Interviewer: The binder covers a patch where a helix lies beside a strand and its adjoining loop, on a DNA-binding NtrC family response regulator from Alphaproteobacteria.

The target sequence, possibly a single domain, is: MPAKKVSVVEDEFLLALNLEQTLVQHGWHVMGPVGTVRDALALLQEELPVAAILDVNLGRETVTPVAVHLRERGVPFALASAYAKPEQYGGDILAGAPNAGKPTDTRRLLAILQQFVGPDLTSDRRDSRLQQHVDGTPSKPKAR

The starting design, a 63-residue minibinder, is: SEEEELKREVDEAFNRLYALAEELAILKKEAPDSEEAKEVEEEFEETKKEYFRKRDEYYRRFA

How do they meet?

Designer: All the structures and binding outcomes here are computed predictions, not measurements. The binder's first helix lies along target F13, L14, L17, N18 and Q21. Its second reaches target F13, E20 and the stretch from H29 to P33.

Interviewer: Each trial alters the best design so far. What comes of F to H at position 14, K to E at 29 and V to I at 40?

Designer: The variant ranks far worse. Binder H14 keeps the phenylalanine's contacts with target L17 and Q21 and adds a backbone hydrogen bond, but binder F52 leaves target F13. The other two positions make no lasting contact. A more polar ring may suit L17 poorly, though that substitution isn't isolated.

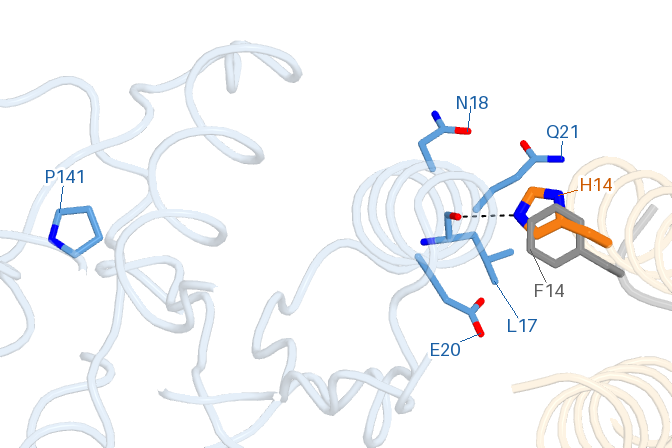
F to H at binder position 14, with the old side chain gray, the new one orange, and target residues including L17 and Q21 blue. These views use one predicted model apiece and draw its polar contacts as dashes; the description keeps to bonds found in a majority of the models.

Interviewer: What about Y to F at position 18 with K to A at 29?

Designer: That is predicted to bind worse. Binder F18 still rests against target L14, L17 and N18, but lacks the hydroxyl that hydrogen bonds to N18. Since binder position 29 is off the interface, the missing bond is the likely cause.

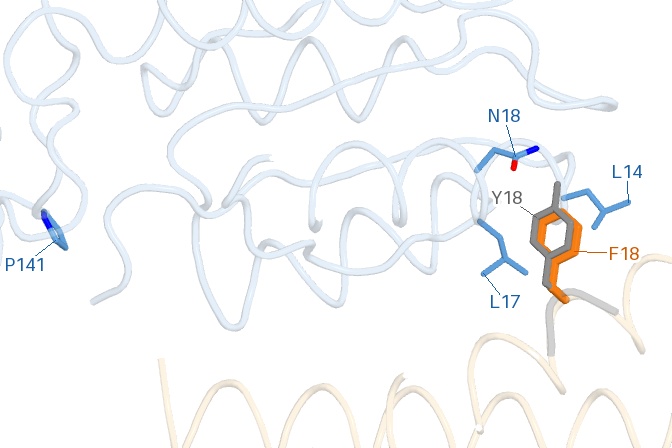
Y to F at binder position 18, beside target L14, L17 and N18.

Interviewer: And E to N at position 3 with R to Y at 55?

Designer: By the model, it is far less likely to bind, and no reliable arrangement emerges. Binder R55 forms a salt bridge with target E20 and hydrogen bonds to the backbone of V30 and G32. Tyrosine cannot reproduce that charged network, which probably matters more than binder position 3, away from the interface.

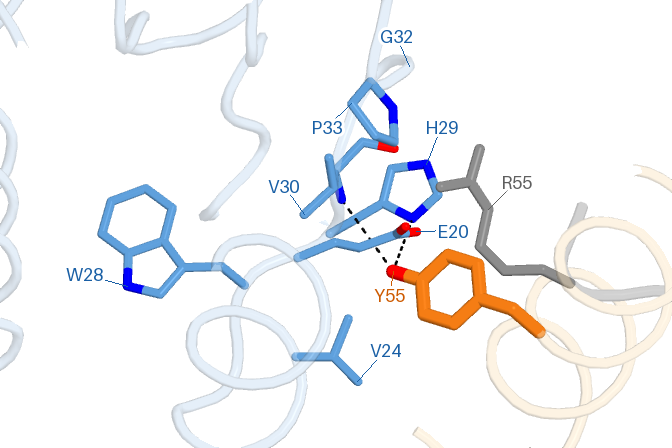
R to Y at binder position 55, with target residues including E20, V30 and G32.

Interviewer: How does L to Y at position 24 fare with A to S at 63?

Designer: It ranks better, and both substitutions carry forward. The contacts don't explain why: neither residue at binder position 24 steadily touches the target, and position 63 only grazes target H29 either way.

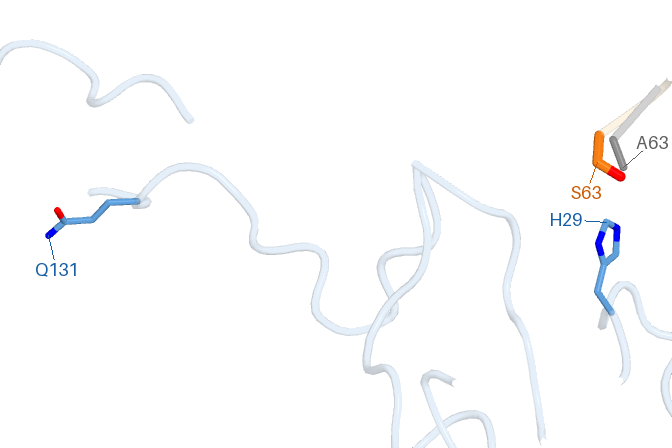
A to S at binder position 63, with target H29 and Q131.

Interviewer: What follows from Y to M at position 18 and K to H at 48?

Designer: The modelled interaction gets much weaker. Binder M18 keeps target L14 and L17 but loses N18, hydrogen bond included. Binder position 48 moves from target F13 to P33. Binder L17 and F52 also release F13 while Y24 picks it up, so either substitution could be responsible.

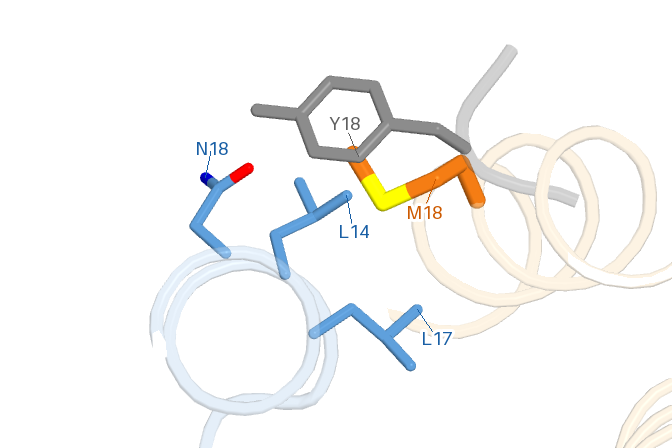
Y to M at binder position 18, near target L14, L17 and N18.

Interviewer: Suppose those two come with E to R at position 39?

Designer: Again it ranks far worse. Binder position 39 stays off the interface, the bond to target N18 is lost, and binder H48 only brushes target P33. New contacts, including binder E41 with target F13 and binder F44 with target L17, apparently don't compensate.

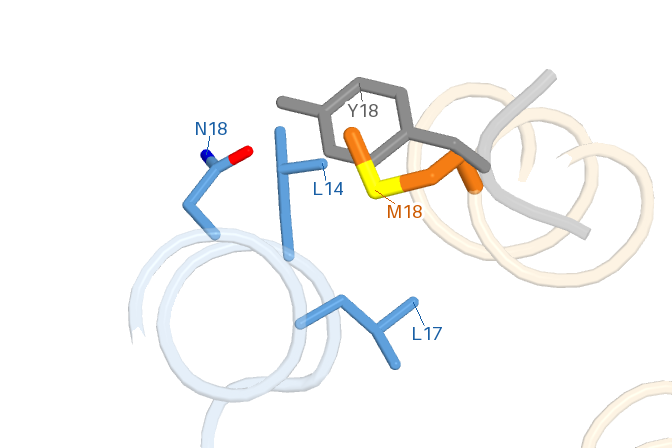
Target L14, L17 and N18 around Y to M at binder position 18.

Interviewer: And K to H at position 48 with E to K at 41?

Designer: That is predicted to diminish binding sharply, even with binder Y18 intact. The binder shifts, and its K41 and Y24 reach target F13 while its L17, H48 and F52 no longer do. This rearrangement may be costly, but the two substitutions can't be separated.

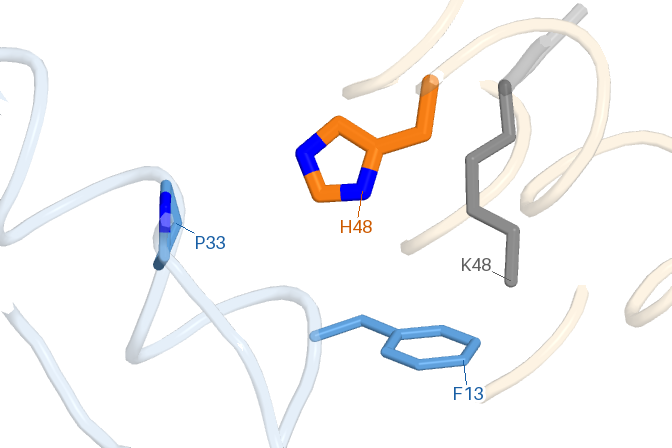
K to H at binder position 48, with target F13 and P33.

Interviewer: What about F to Y at position 14 and S to A at 63?

Designer: It is predicted to bind worse. Binder Y14 keeps target L17 and Q21 and adds a hydrogen bond to the L17 backbone, while binder A63 sits more firmly against target H29. The binder also moves, perhaps to accommodate the hydroxyl. As with histidine here, an extra hydrogen bond need not mean a better design.

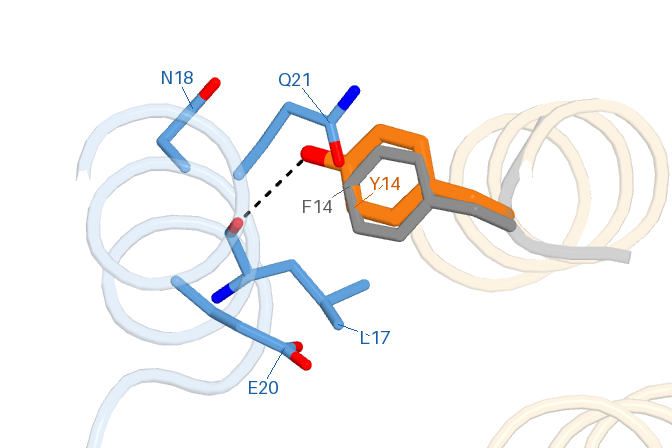
F to Y at binder position 14, with target L17, N18, E20 and Q21.

Interviewer: How does a trial go with Y to M at position 18, A to E at 25 and K to H at 48?

Designer: It ranks far worse. Binder M18 loses target N18, binder E25 gives up alanine's faint touch on target L14, and binder H48 trades target F13 for a glancing contact with P33. Binder F52 slides from target F13 to G32. The losses shared with the earlier M18 variants seem the likeliest cause.

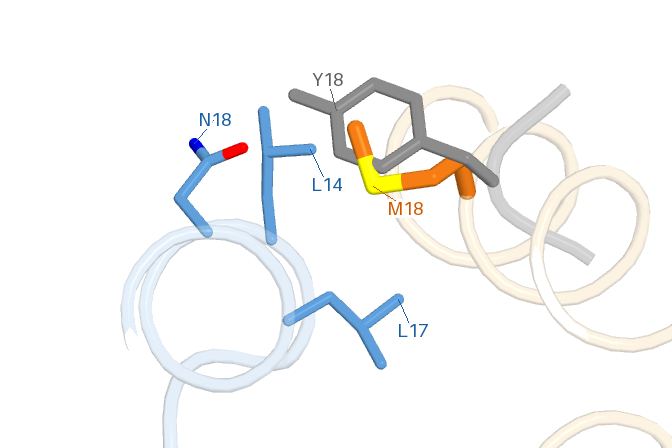
Y to M at binder position 18, shown against target L14, L17 and N18.

Interviewer: Then Y to F at position 18 with F to S at 52?

Designer: The model makes binding far less likely. The bond to target N18 goes, and binder S52 only skims target G32, where phenylalanine covered F13 and P33. Losing that nonpolar bulk plausibly compounds the loss of the hydroxyl.

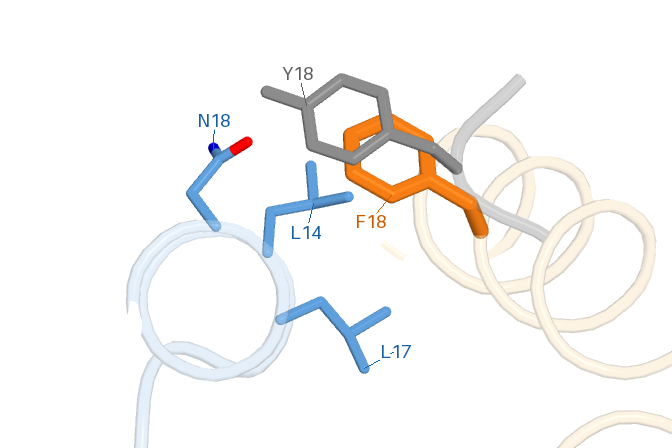
Y to F at binder position 18, facing target L14, L17 and N18.

Interviewer: What of Y to R at position 51 and R to H at 55?

Designer: It is predicted to bind far worse, and the binder can't be placed with confidence. Binder Y51 and R55 both engage target E20 beforehand. Histidine is shorter than arginine and mostly uncharged, and an arginine one turn away apparently cannot stand in.

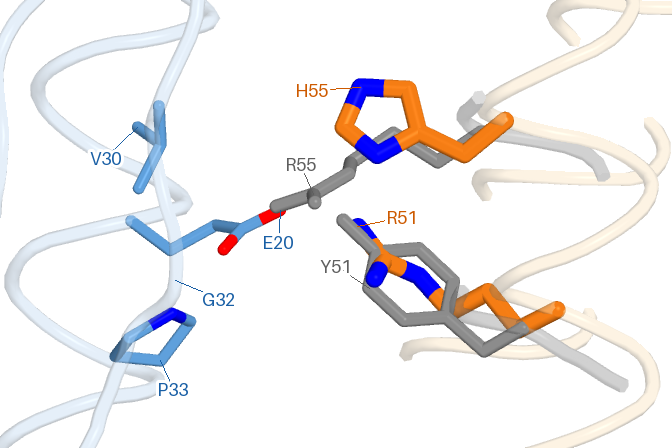
Y to R at binder position 51 and R to H at 55, overlaid on the earlier design's pose, with target E20, V30, G32 and P33.

Interviewer: And F to R at position 44 with Y to E at 51?

Designer: That ranks far worse, with no dependable complex to inspect. Charge replaces the binder ring lying against target F13, and an acid replaces a hydrogen bond donor to target E20. Poor packing and repulsion are both reasonable suspects.

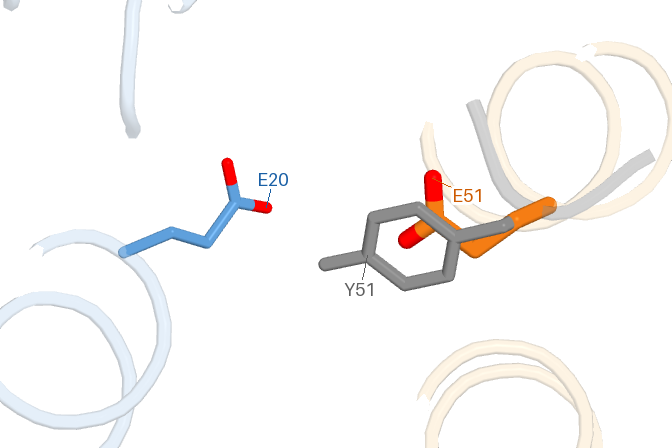
Y to E at binder position 51, overlaid on the earlier design's pose, with target E20.

Interviewer: What happens with Y to A at position 18, E to I at 22 and Y to H at 59?

Designer: Predicted binding diminishes greatly, and the binder's placement is uncertain. Beforehand, binder Y18 and E22 cover target L14, while binder Y59 lies against target H29 and hydrogen bonds to the V30 backbone. Replacing both tyrosines may loosen both helices at once.

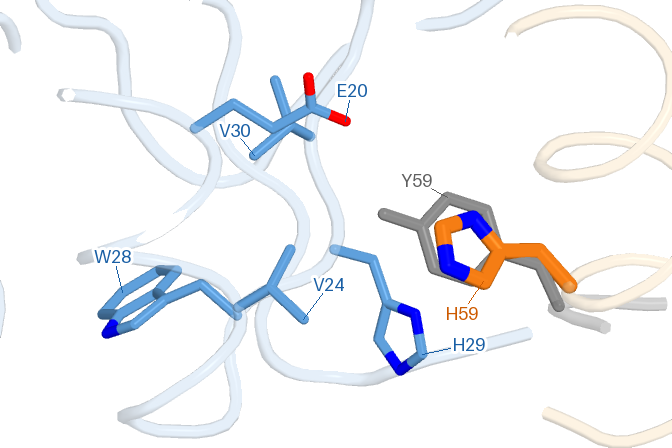
Y to H at binder position 59, with target residues including H29 and V30.

Interviewer: How about E to L at position 22 and S to L at 63?

Designer: The modelled interaction gets far weaker. Binder L22 meets target L14 as glutamate did, binder L63 drifts from target H29 to brush M1, G27 and W28, and binder F52 loses target F13. These modest changes don't clearly explain so large a drop.

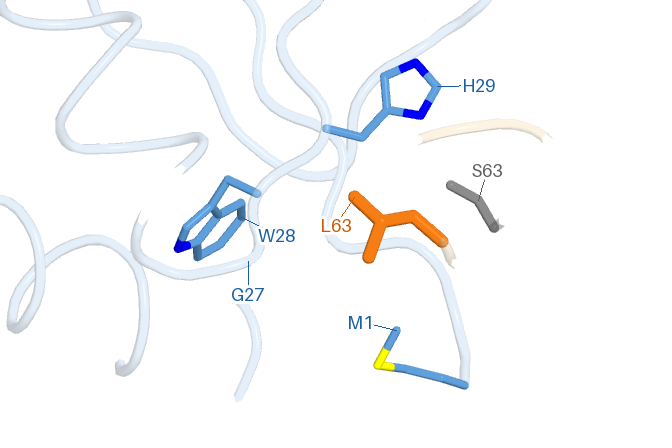
S to L at binder position 63, with target M1, G27, W28 and H29.

Interviewer: And V to Y at position 10, R to M at 16 and Y to F at 18?

Designer: It ranks far worse. Binder Y10, Y58 and Y59 newly reach target V24, and binder position 16 stays uninvolved. But binder F18 cannot hydrogen bond to target N18, and binder F52 leaves target F13, losses that may outweigh the added coverage.

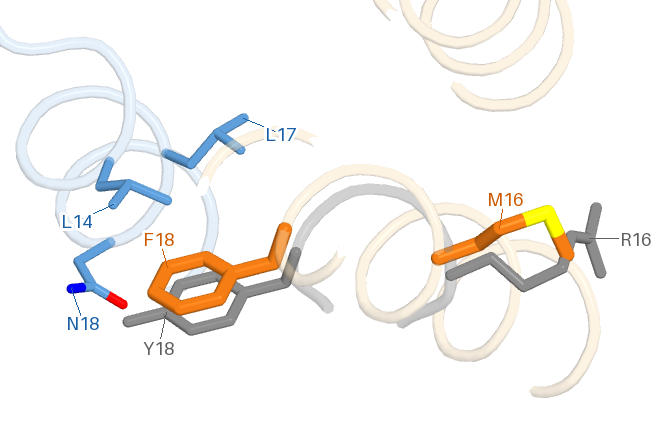
Y to F at binder position 18 and R to M at 16, with target L14, L17 and N18.

Interviewer: What comes of D to G at position 33, K to H at 48 and F to M at 52?

Designer: They are predicted to boost binding, and all three carry forward. Binder positions 48 and 52 leave target F13, with H48 grazing target G32 and P33, and M52 settling against G32. Binder Y24 and E41 take up F13 as binder L17 leaves it, and binder F44 gains target L17. Binder position 33, in a loop, makes no steady contact.

Every earlier H48 variant keeps F52, so flexible methionine may suit this arrangement better, though the glycine could also contribute.

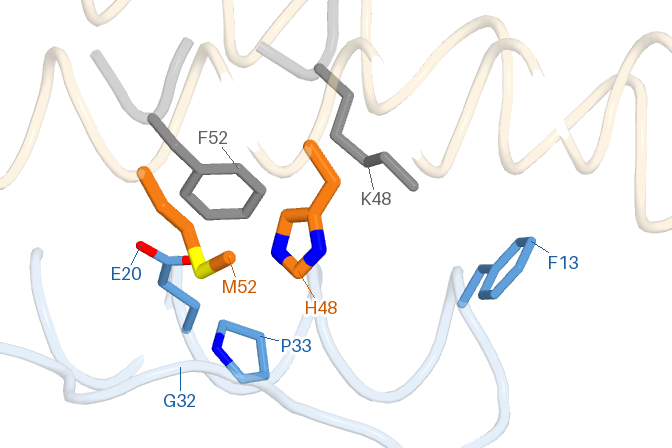
K to H at binder position 48 and F to M at 52, with target F13, E20, G32 and P33.

Interviewer: What about A to L at position 13 and A to E at 25?

Designer: It is predicted to bind better and becomes the best design so far. Binder E25 lies against target L14, which alanine hardly reached, and binder H48 closes onto target P33. That packing may outweigh the nearby like charge of target E12. Binder position 13 makes no steady contact either way, but an indirect effect is possible.

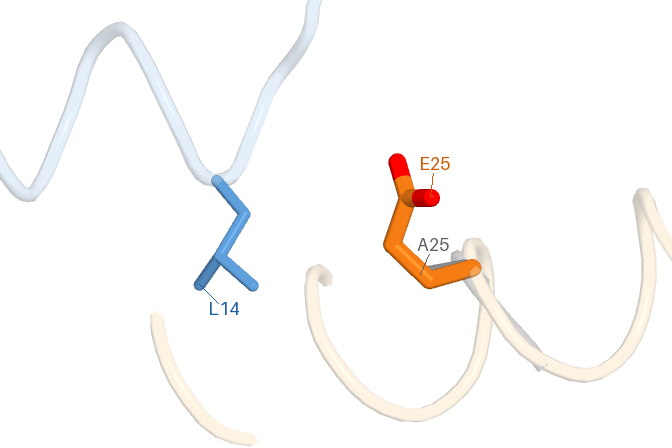
A to E at binder position 25, beside target L14.

Interviewer: And F to I at position 44 with R to V at 55?

Designer: By the model, it is much less likely to bind. Binder I44 keeps target F13 but loses L17. Binder V55 touches target V24, giving up the salt bridge and backbone bonds. The binder shifts, and although its H48 now hydrogen bonds to target E20, that seems a poor replacement for arginine.

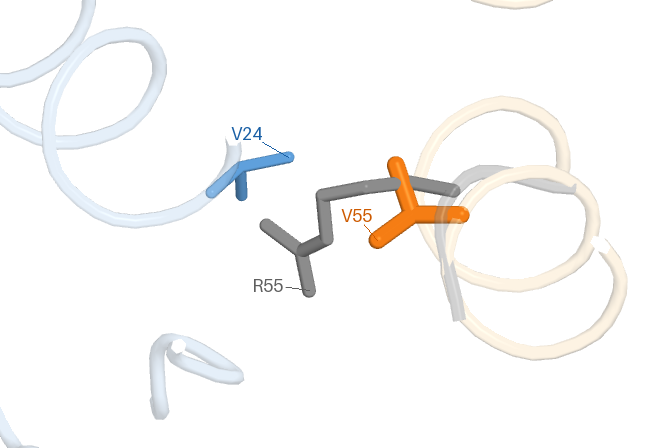
R to V at binder position 55, with the old binder overlaid on the new pose, beside target V24.

Interviewer: Which design is best overall?

Designer: The one carrying L13, Y24, E25, G33, H48, M52 and S63. It ranks far better than the start, and its interface is predicted with confidence.

Its sequence is: SEEEELKREVDELFNRLYALAEEYEILKKEAPGSEEAKEVEEEFEETHKEYMRKRDEYYRRFS

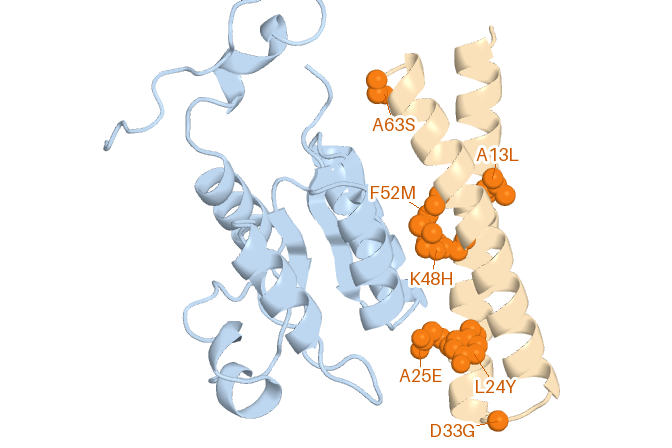
The whole final complex, with the target pale blue, the binder pale orange, and side chains that differ from the start as orange spheres.

Interviewer: So what does this target want from a binder?

Designer: The predictions favor precise polar anchors around a nonpolar patch. The anchors are binder R55 for target E20 and the V30 and G32 backbone, and binder tyrosines at 18, 51 and 59 for target N18, E20 and the V30 backbone, respectively. Over target F13, L14 and L17, they favor binder aromatics at 14, 18, 24 and 44. Binder H48 is favored only alongside M52 and G33.

They disfavor replacing binder R55, removing the hydroxyl at 18, adding polarity at 14 or shrinking 52 to serine, and extra nonpolar bulk at the edges is no dependable gain. Because the substitutions come in groups, each single-position preference remains an inference.